The target was a heavy-metal-associated domain-containing protein from Sphingobacterium sp., possibly a single domain of it. The site ran from a helix through a loop into a strand, and took in neighbouring strands, part of a second helix and the amino terminus.

Target sequence: MESKELQFKTNLNCAGCVSKVSADLNSVDGIREWHVDTTHADKILTVKSEGVSEEEIIEMIKKKGFRAFGL

Starting antibody Fv: VH: EVQLVQSGAEVKKPGESLKISCKGSGYTFTKHYLGWVRQMPGKGLEWMGIIYPRKSNTRYSPSFQGQVTISADKSISTAYLQWSSLKASDTAMYYCARTKGNPQEMVFWGQGTLVTVSS VL: DIVMTQSPDSLAVSLGERATINCKSSQSLVAEISGRNYLAWYQQKPGQPPKLLIYWASERASGVPDRFSGSGSGTDFTLTISSLQAEDVAVYYCQQRYDYPYTFGQGTKVEIK

Computed backbone of the complex, before any changes:
């Protein structure tokens, strides 16, 4: 398994929005760590991923009513 | 609710093959890494390796690379630890453990499988 | 491989007294993205599988009594049992989960004096 840094543009505008996706992101072991910069205009989600695709992460965000686009 | 149930104790002779199992229930098997830990009699814990069952991706400690095979059958939510030729030094307790996600601590542990290899 | 070194190897403590176990890693365990320390503590009683006590160096796992606390950052970590109980007699292990292989410390045996 090789880890990758993945980045996403999101609409996770606030800490409350981030908390709504937090449980799902924390539930998948291949998501080694993550952070959302809500002060950035694009609300950048950064993920250290092992064996979890960009598509899988986007779907997790979408399931909670938000959007993410891979950078 | 989450349970890891391991196969029963084994008594084997050097040179024999062995495959022990760890069946997960109460969670989505493919969502979590499952690790194997060895504990030799009277000794500490040794991390052997992990599998991510979704893709059958494995990672081994260098000490165990080439010595064992870690695998999974996701259709029956079961992980395996396998030797092609046992040595007396393989005598140990073997635990499987599932991580909690992120953080990736080993929260759920199987009951252990005692493997005894003697001539 | 990240080497995890515990001290002491064994420790005898009177009931109700403080037990302190140290763990040192050969490199920093601070994650670059999250800022967390990827250090865990486990308790193992004879004949039982290990039990998670502490994750992220200082967070107690669910159901773990308040007398257990973790501290430290970077390379130096401590598990403290503030008032040792009879049921706390066990071997304690630190483990790093910063990078593969996820190595354990050699263990610290805690006994009642």
């Amino acid at each position: 398994m090789e880890s990758k840094e993945l980045q996403f543009k999101t609409n996770l505008n606030c800490a409350g929005c981030v908390s709504k996706v937090s449980a799902d992101l924390n539930s998948v072991d291949g998501i080694r760590e993550w952070h959302v910069d809500t002060t950035h205009a694009d609300k950048i989600l950064t993920v250290k991923s092992e064996g979890v695709s960009e598509e899988e992460i986007i779907e997790m965000i979408k399931k909670k009513g938000f959007r993410a686009f891979g950078l | 609710e989450v349970q890891l149930v391991q196969s029963g104790a084994e008594v084997k002779k050097p040179g024999e093959s062995l495959k022990i199992s760890c069946k997960g229930s109460g969670y989505t098997f493919t969502k979590h890494y499952l690790g194997w830990v060895r504990q030799m009699p009277g000794k500490g814990l040794e991390w052997m390796g992990i599998i991510y069952p979704r893709k059958s991706n494995t990672r081994y400690s260098p000490s165990f690379q080439g010595q064992v095979t870690i695998s999974a059958d996701k259709s029956i939510s079961t992980a395996y630890l396998q030797w092609s030729s046992l040595k007396a030094s393989d005598t140990a307790m073997y635990y499987c453990a599932r991580t909690k996600g992120n953080p990736q601590e080993m929260v759920f542990w199987g009951q252990g499988t005692l493997v005894t290899v003697s001539s | 491989d990240i080497v995890m070194t515990q001290s002491p190897d064994s420790l005898a403590v009177s009931l109700g007294e403080r037990a302190t176990i140290n763990c040192k890693s050969s490199q920093s365990l601070v994650a670059e993205i999250s800022g967390r320390n990827y250090l865990a503590w486990y308790q193992q009683k004879p004949g039982q599988p290990p039990k998670l006590l502490i994750y992220w160096a200082s967070e107690r796992a669910s159901g773990v009594p308040d007398r257990f606390s973790g501290s430290g950052s970077g390379t130096d970590f401590t598990l403290t049992i503030s008032s040792l109980q009879a049921e706390d007699v066990a071997v304690y292990y630190c483990q790093q989960r910063y990078d593969y292989p996820y190595t354990f410390g050699q263990g610290t045996k805690v006994e009642i004096k």

All structures and binding outcomes described here came from computation, and none was measured. Residues are numbered sequentially along each chain, not by an antibody scheme. Antibody residues carry the label VH or VL, and unlabelled residues belong to the target.

In the starting model, VH H32, VH Y33 and CDR-H3 surrounded target D29, while VH N102 hydrogen-bonded to N26 and CDR-H2 reached M1 and E56. CDR-L1 lay against the strand carrying R32, E33 and W34, and CDR-L3 met R32 and E50. Each round changed the baseline, meaning the best design so far, and was judged against it.

The first round evaluated VH N57D/K100N, and this binder was predicted to bind more strongly than the starting design. In CDR-H2, VH D57 rested against target M1 just as the asparagine had. In CDR-H3, VH K100 had only grazed N26 and D29, and its replacement grazed D29 alone. These small differences did not explain the gain, and neither mutation could be credited separately. Both entered the baseline.

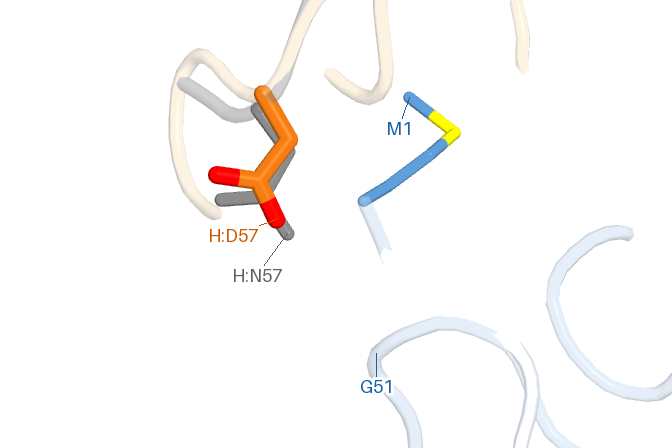
VH N57D is shown near target M1 and G51, with the old side chain gray, the new one orange and target residues blue. Each close-up shows one of several predicted models, with close polar atoms joined by dashes; the discussion ignores those that don't recur across predictions.

Should VH R54Y/G101L be made, the prediction ran, recognition of the target would deteriorate sharply. VH R54 in CDR-H2 had formed a salt bridge with E56 and a hydrogen bond to the G51 backbone, while the backbone of VH G101 in CDR-H3 had bonded to D29. The variant could not be placed reliably on the target. Tyrosine lacks the charge for that salt bridge, and leucine may have crowded the glycine's space, so either could have been responsible. The pair was dropped.

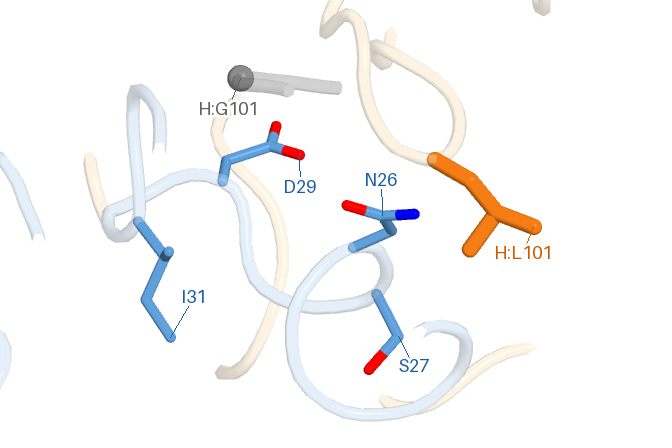
VH G101L is laid onto the earlier design's pose, beside target N26, S27, D29 and I31.

For VH P103K, predicted binding to the target was higher. Neither proline nor lysine held a lasting target contact at this CDR-H3 position. However, the adjacent VH N102 now packed against I31 and R32, and VL I33 reached H35. Proline restricts the backbone, so removing it may have let the loop seat its neighbour better. The mutation was carried forward.

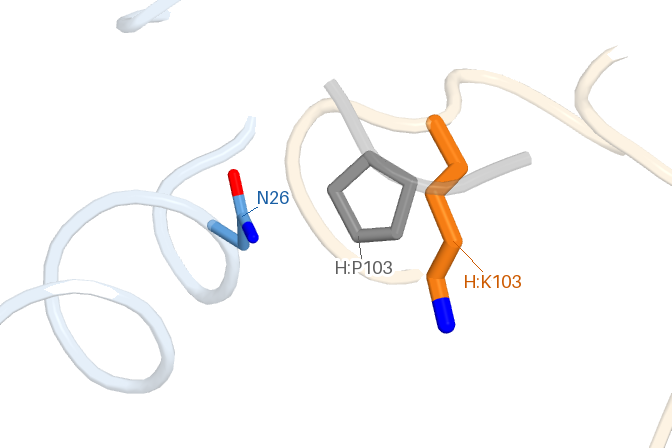
VH P103K is shown with target N26.

The next round evaluated VL Y100V/Y102Q in CDR-L3, giving a binder expected to bind far more weakly than the baseline. VL Y100 had lain against M1 and E50 and hydrogen-bonded to E50, whereas valine kept no consistent contact. VL Y102 had hydrogen-bonded to R32, which glutamine merely brushed. The smaller side chains probably lacked the reach of the tyrosines, though this round could not divide the blame. Neither was kept.

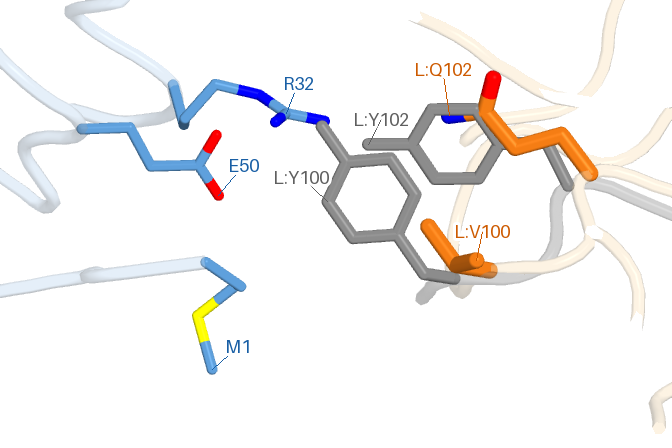
VL Y100V/Y102Q is shown with target M1, R32 and E50.

With VL I33T, recognition was predicted to deteriorate. From CDR-L1, the isoleucine had packed across E5, E33, W34, H35, T46 and K48, and its backbone had hydrogen-bonded to E33. Threonine retained only a glancing contact with E33. Even charged residues such as glutamate and lysine offer nonpolar carbon along their side chains, and the smaller, more polar threonine probably covered that surface poorly. The baseline stood.

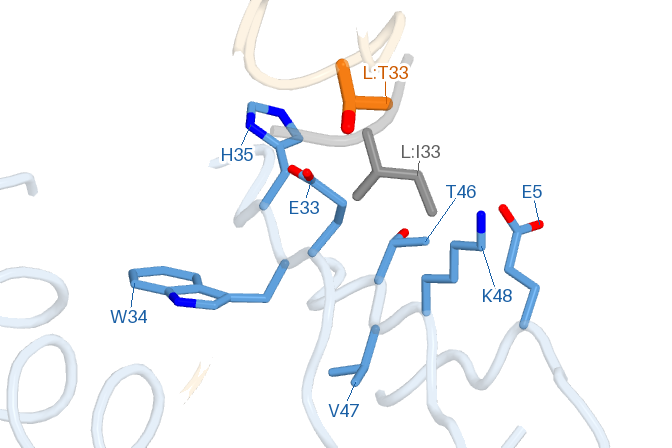
VL I33T is shown with target E5, E33, W34, H35, T46 and K48.

For VL I33W, computed binding was about steady. Tryptophan preserved the backbone bond to E33 and covered the same patch except for E5, suggesting that a larger hydrophobic group could serve here. Elsewhere, CDR-H2 gained interactions with E56 and M1, while VH Y33 lost a hydrogen bond to E50 and VH N102 its packing against I31. With no clear advantage, isoleucine stayed.

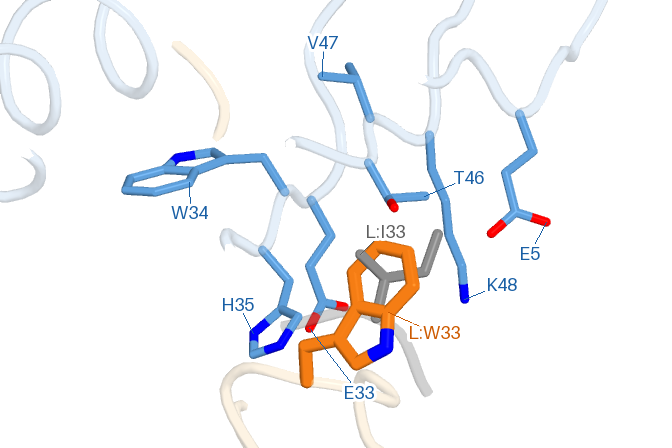
VL I33W is shown with target E5, E33, W34, H35, T46 and K48.

When VH N102H was evaluated, the binder was modelled as binding much more weakly than the baseline. The asparagine had bonded to N26 through both backbone and side chain, bonded to the I31 backbone, and nestled against N26, I31 and R32. Histidine kept only one hydrogen bond and some packing, both with N26. Its ring apparently could not reproduce the fit of the compact amide, and new contacts from VH K31 and VH Y52 did not compensate. It was discarded.

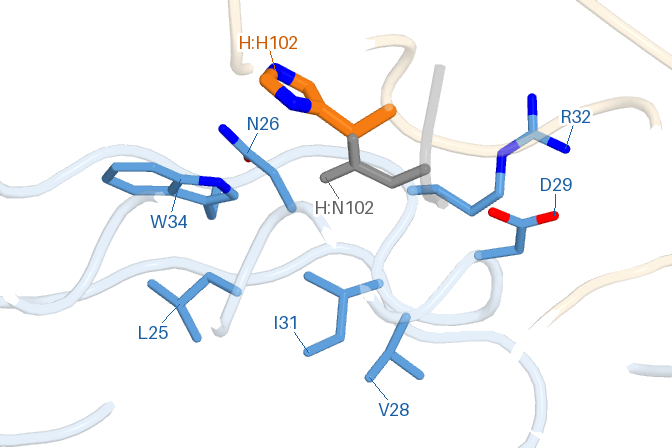
VH N102H is shown among target residues including N26, D29, I31 and R32.

Were VL I33N made, recognition was expected to deteriorate severely. The broad packing and the backbone bond to E33 gave way to a faint touch on E33. Asparagine is close to isoleucine in size, so the loss pointed to nonpolar character, and not just bulk, as the requirement here. The baseline was unchanged.

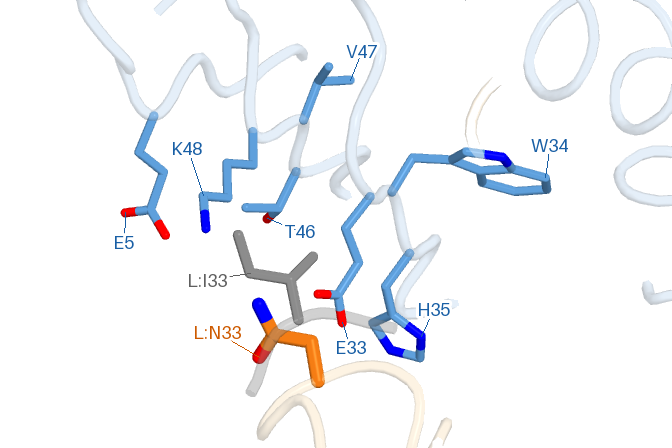
VL I33N is shown with target E5, E33, W34, H35, T46 and K48.

For VH G101Y, predicted binding was far lower. Glycine had brought its backbone close enough to hydrogen-bond to D29, but with tyrosine no dependable arrangement of the complex emerged. This time the glycine was changed alone. The position probably needed either the absence of a side chain or glycine's unusual backbone freedom, which also fitted the earlier variant containing leucine. Glycine was retained.

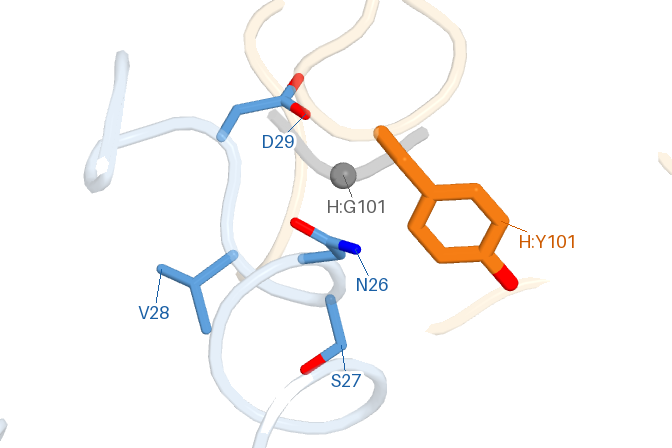
VH G101Y is shown with target N26, S27, V28 and D29.

Evaluation of VL S34T in CDR-L1 gave a binder predicted to bind more weakly than the baseline. Threonine kept serine's backbone bond and packing with E33 and even added a hydrogen bond to it. However, VL I33 lost contact with E5 and H35, and VH N102 no longer packed against I31. The extra methyl group may have nudged the loop, costing more than the new bond returned. Serine stayed.

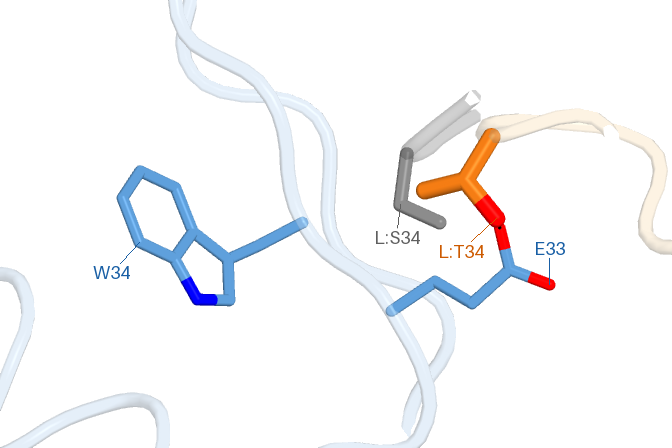
VL S34T is shown with target E33 and W34.

Should VL A31H be made, the model indicated, recognition would deteriorate greatly. This CDR-L1 alanine had scarcely reached E33, whereas histidine packed against it and formed a hydrogen bond. At the same time, VL I33 lost its backbone bond to E33 and its contact with E5. The bulkier residue seemed to gain its own contacts by displacing a more valuable neighbour, and it was not adopted.

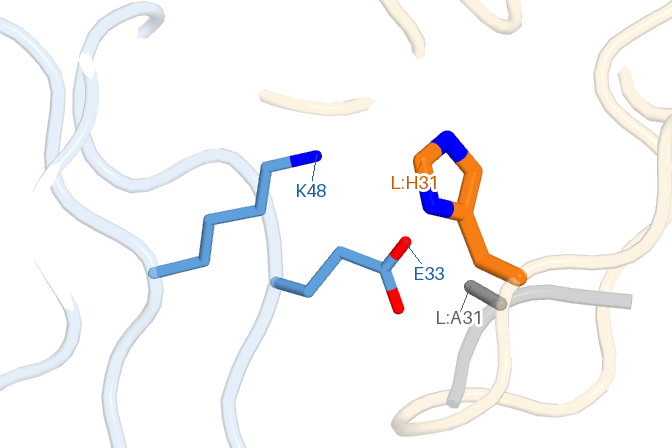
VL A31H is shown with target E33 and K48.

For VL I33Q, modelled binding was lower. Glutamine only skimmed E33 and H35, giving up the isoleucine's wide packing and backbone bond, and VH N102 lost its hold on I31. New polar contacts elsewhere, including a salt bridge from VH K55 to E56, did not make up the difference. As with threonine and asparagine, a polar side chain appeared ill suited to this patch, and isoleucine remained.

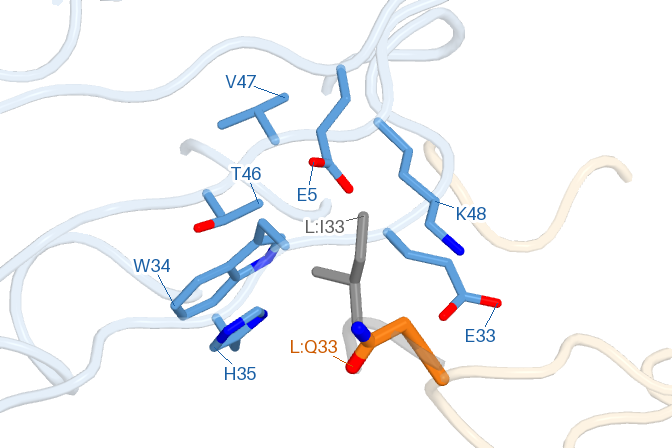
VL I33Q is shown with target E5, E33, W34, H35, T46 and K48.

The following round evaluated VL S34V, and the binder was computed to bind more weakly than the baseline. Valine preserved the backbone bond and packing with E33, but VL I33 again lost E5, and VH N102 lost its bond and packing with I31. Valine and threonine both branch close to the backbone, and only threonine has a hydroxyl, so their shared shape was the likelier problem. The mutation was set aside.

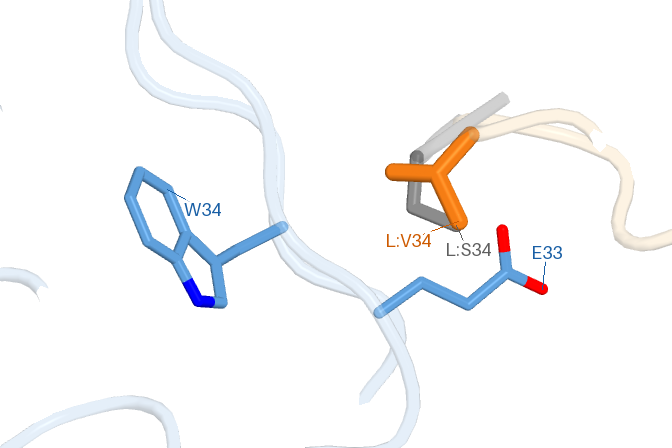
VL S34V is shown with target E33 and W34.

With VL Y100V alone, recognition was predicted to deteriorate steeply. The tyrosine's packing against M1 and E50 and its hydrogen bond to E50 vanished, and VH D57 lost a bond to the M1 backbone. Valine is short and has no hydroxyl, so it presumably could do neither of the tyrosine's jobs. This mutation sufficed for a loss like that of the earlier CDR-L3 pair, leaving the effect of VL Y102Q unknown. Tyrosine was kept.

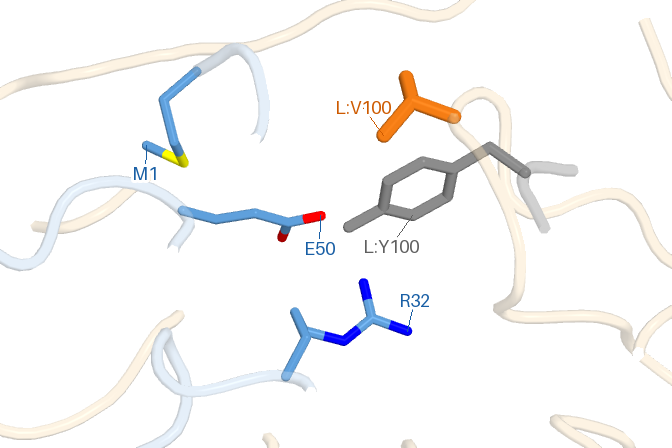
VL Y100V is shown with target M1, R32 and E50.

For VH N102D, expected binding was far lower. The asparagine had engaged N26, I31 and R32, but the variant yielded no trustworthy complex to inspect. Aspartate has nearly the same shape, yet its charged side chain cannot donate a hydrogen bond. Loss of a donor for the I31 backbone was a plausible cause, perhaps compounded by negative charge near D29. Asparagine stayed in place.

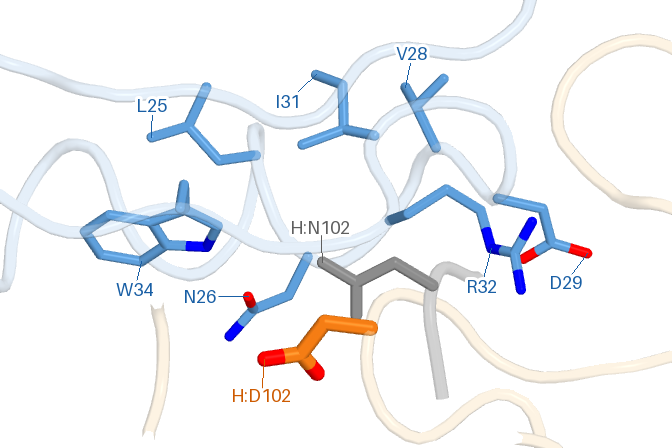
VH N102D is shown among target residues including N26, D29, I31 and R32.

VL Y102R was evaluated next, and this binder was predicted to bind more strongly than the baseline. The tyrosine's hydrogen bond to R32 was exchanged for a salt bridge to E50, although the arginine also sat near the like charge of R32. CDR-H2 gained bonds to E56 and M1, while VH Y33 lost a hydrogen bond to E50 and VH T99 lost one to D29. The new charge pairing and accompanying adjustments probably outweighed the repulsion. The mutation joined the baseline.

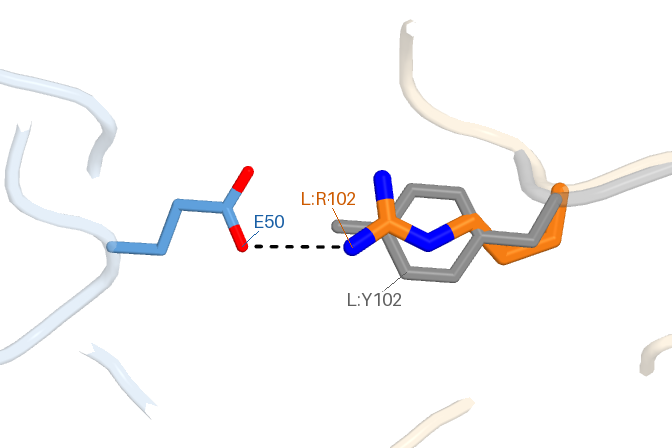
VL Y102R is shown with target E50, with the tyrosine-bearing binder laid onto the variant's pose.

Were VL A31D/Y38M made in CDR-L1, recognition was forecast to deteriorate markedly. Unlike alanine, VL D31 formed a salt bridge with K48, but it also pressed a negative charge against E33. VL Y38 had packed against R32 and bonded to its backbone, whereas methionine simply leaned on E33. VL S34 also lost its backbone bond to E33. Repulsion, the missing tyrosine or both could have caused the decline, and neither mutation was retained.

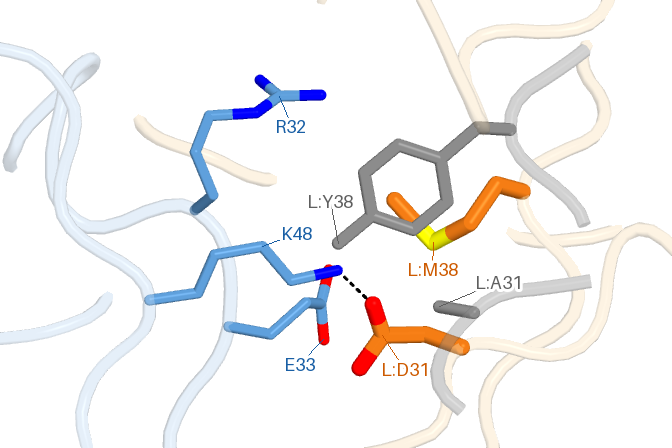
VL A31D/Y38M is shown with target R32, E33 and K48.

For VL A31G, predicted binding was higher. Glycine, like alanine, made only marginal contact with E33, so the local contacts offered no explanation. Further away, VH Y33 regained its bond to E50, VH N102 packed against I31 again and VH K103 met N26, while VH Y52 and VH K55 released E56. A smaller, more flexible residue may have let CDR-L1 settle without straining the rest of the interface. The mutation was kept.

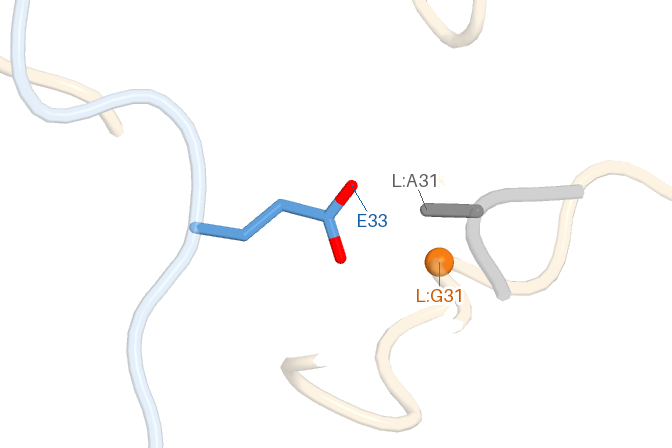
VL A31G is shown with target E33.

The best design overall combined VH N57D/K100N/P103K with VL A31G/Y102R. It was predicted to bind far better than the starting antibody, and its interface was modelled with confidence.

Final sequence: VH: EVQLVQSGAEVKKPGESLKISCKGSGYTFTKHYLGWVRQMPGKGLEWMGIIYPRKSDTRYSPSFQGQVTISADKSISTAYLQWSSLKASDTAMYYCARTNGNKQEMVFWGQGTLVTVSS VL: DIVMTQSPDSLAVSLGERATINCKSSQSLVGEISGRNYLAWYQQKPGQPPKLLIYWASERASGVPDRFSGSGSGTDFTLTISSLQAEDVAVYYCQQRYDYPRTFGQGTKVEIK

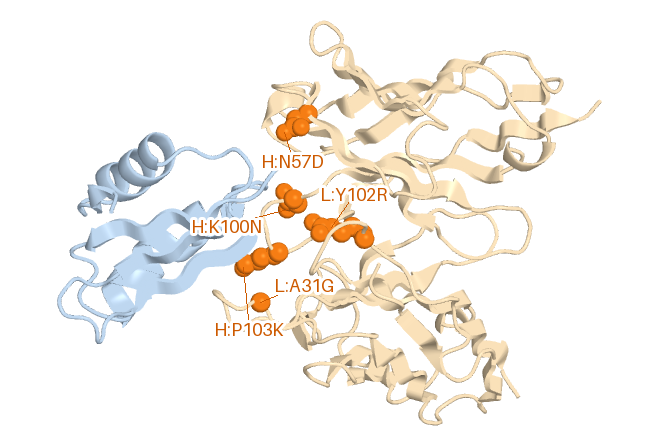
The whole final complex is shown with the target pale blue, the binder pale orange and the side chains that differ from the start as orange spheres.

Taken together, the predictions favored a CDR-H3 that fitted closely against the target from N26 to R32. That meant glycine at VH 101, with its backbone bonded to D29, and asparagine at VH 102, where neither histidine nor aspartate could substitute. They also favored a sizeable hydrophobic residue at VL 33, either isoleucine or tryptophan, over the patch around E33, W34, T46 and K48, and tyrosine at VL 100 to reach E50. VH H32, VH Y33, VH R54 and VL Y38 held contacts in both the starting and final models, but none was tested alone.

The predicted gains came from around these anchors: lysine in place of proline at VH 103, glycine at VL 31, the VH N57D/K100N pair, and arginine at VL 102, although its salt bridge to E50 was not among the final model's contacts. The predictions argued against bulk at VH 101 or VL 31, polar side chains at VL 33, and branched replacements for serine at VL 34. At this site, they did not reward an extra hydrogen bond when it came with the loss of a neighbouring anchor's contacts.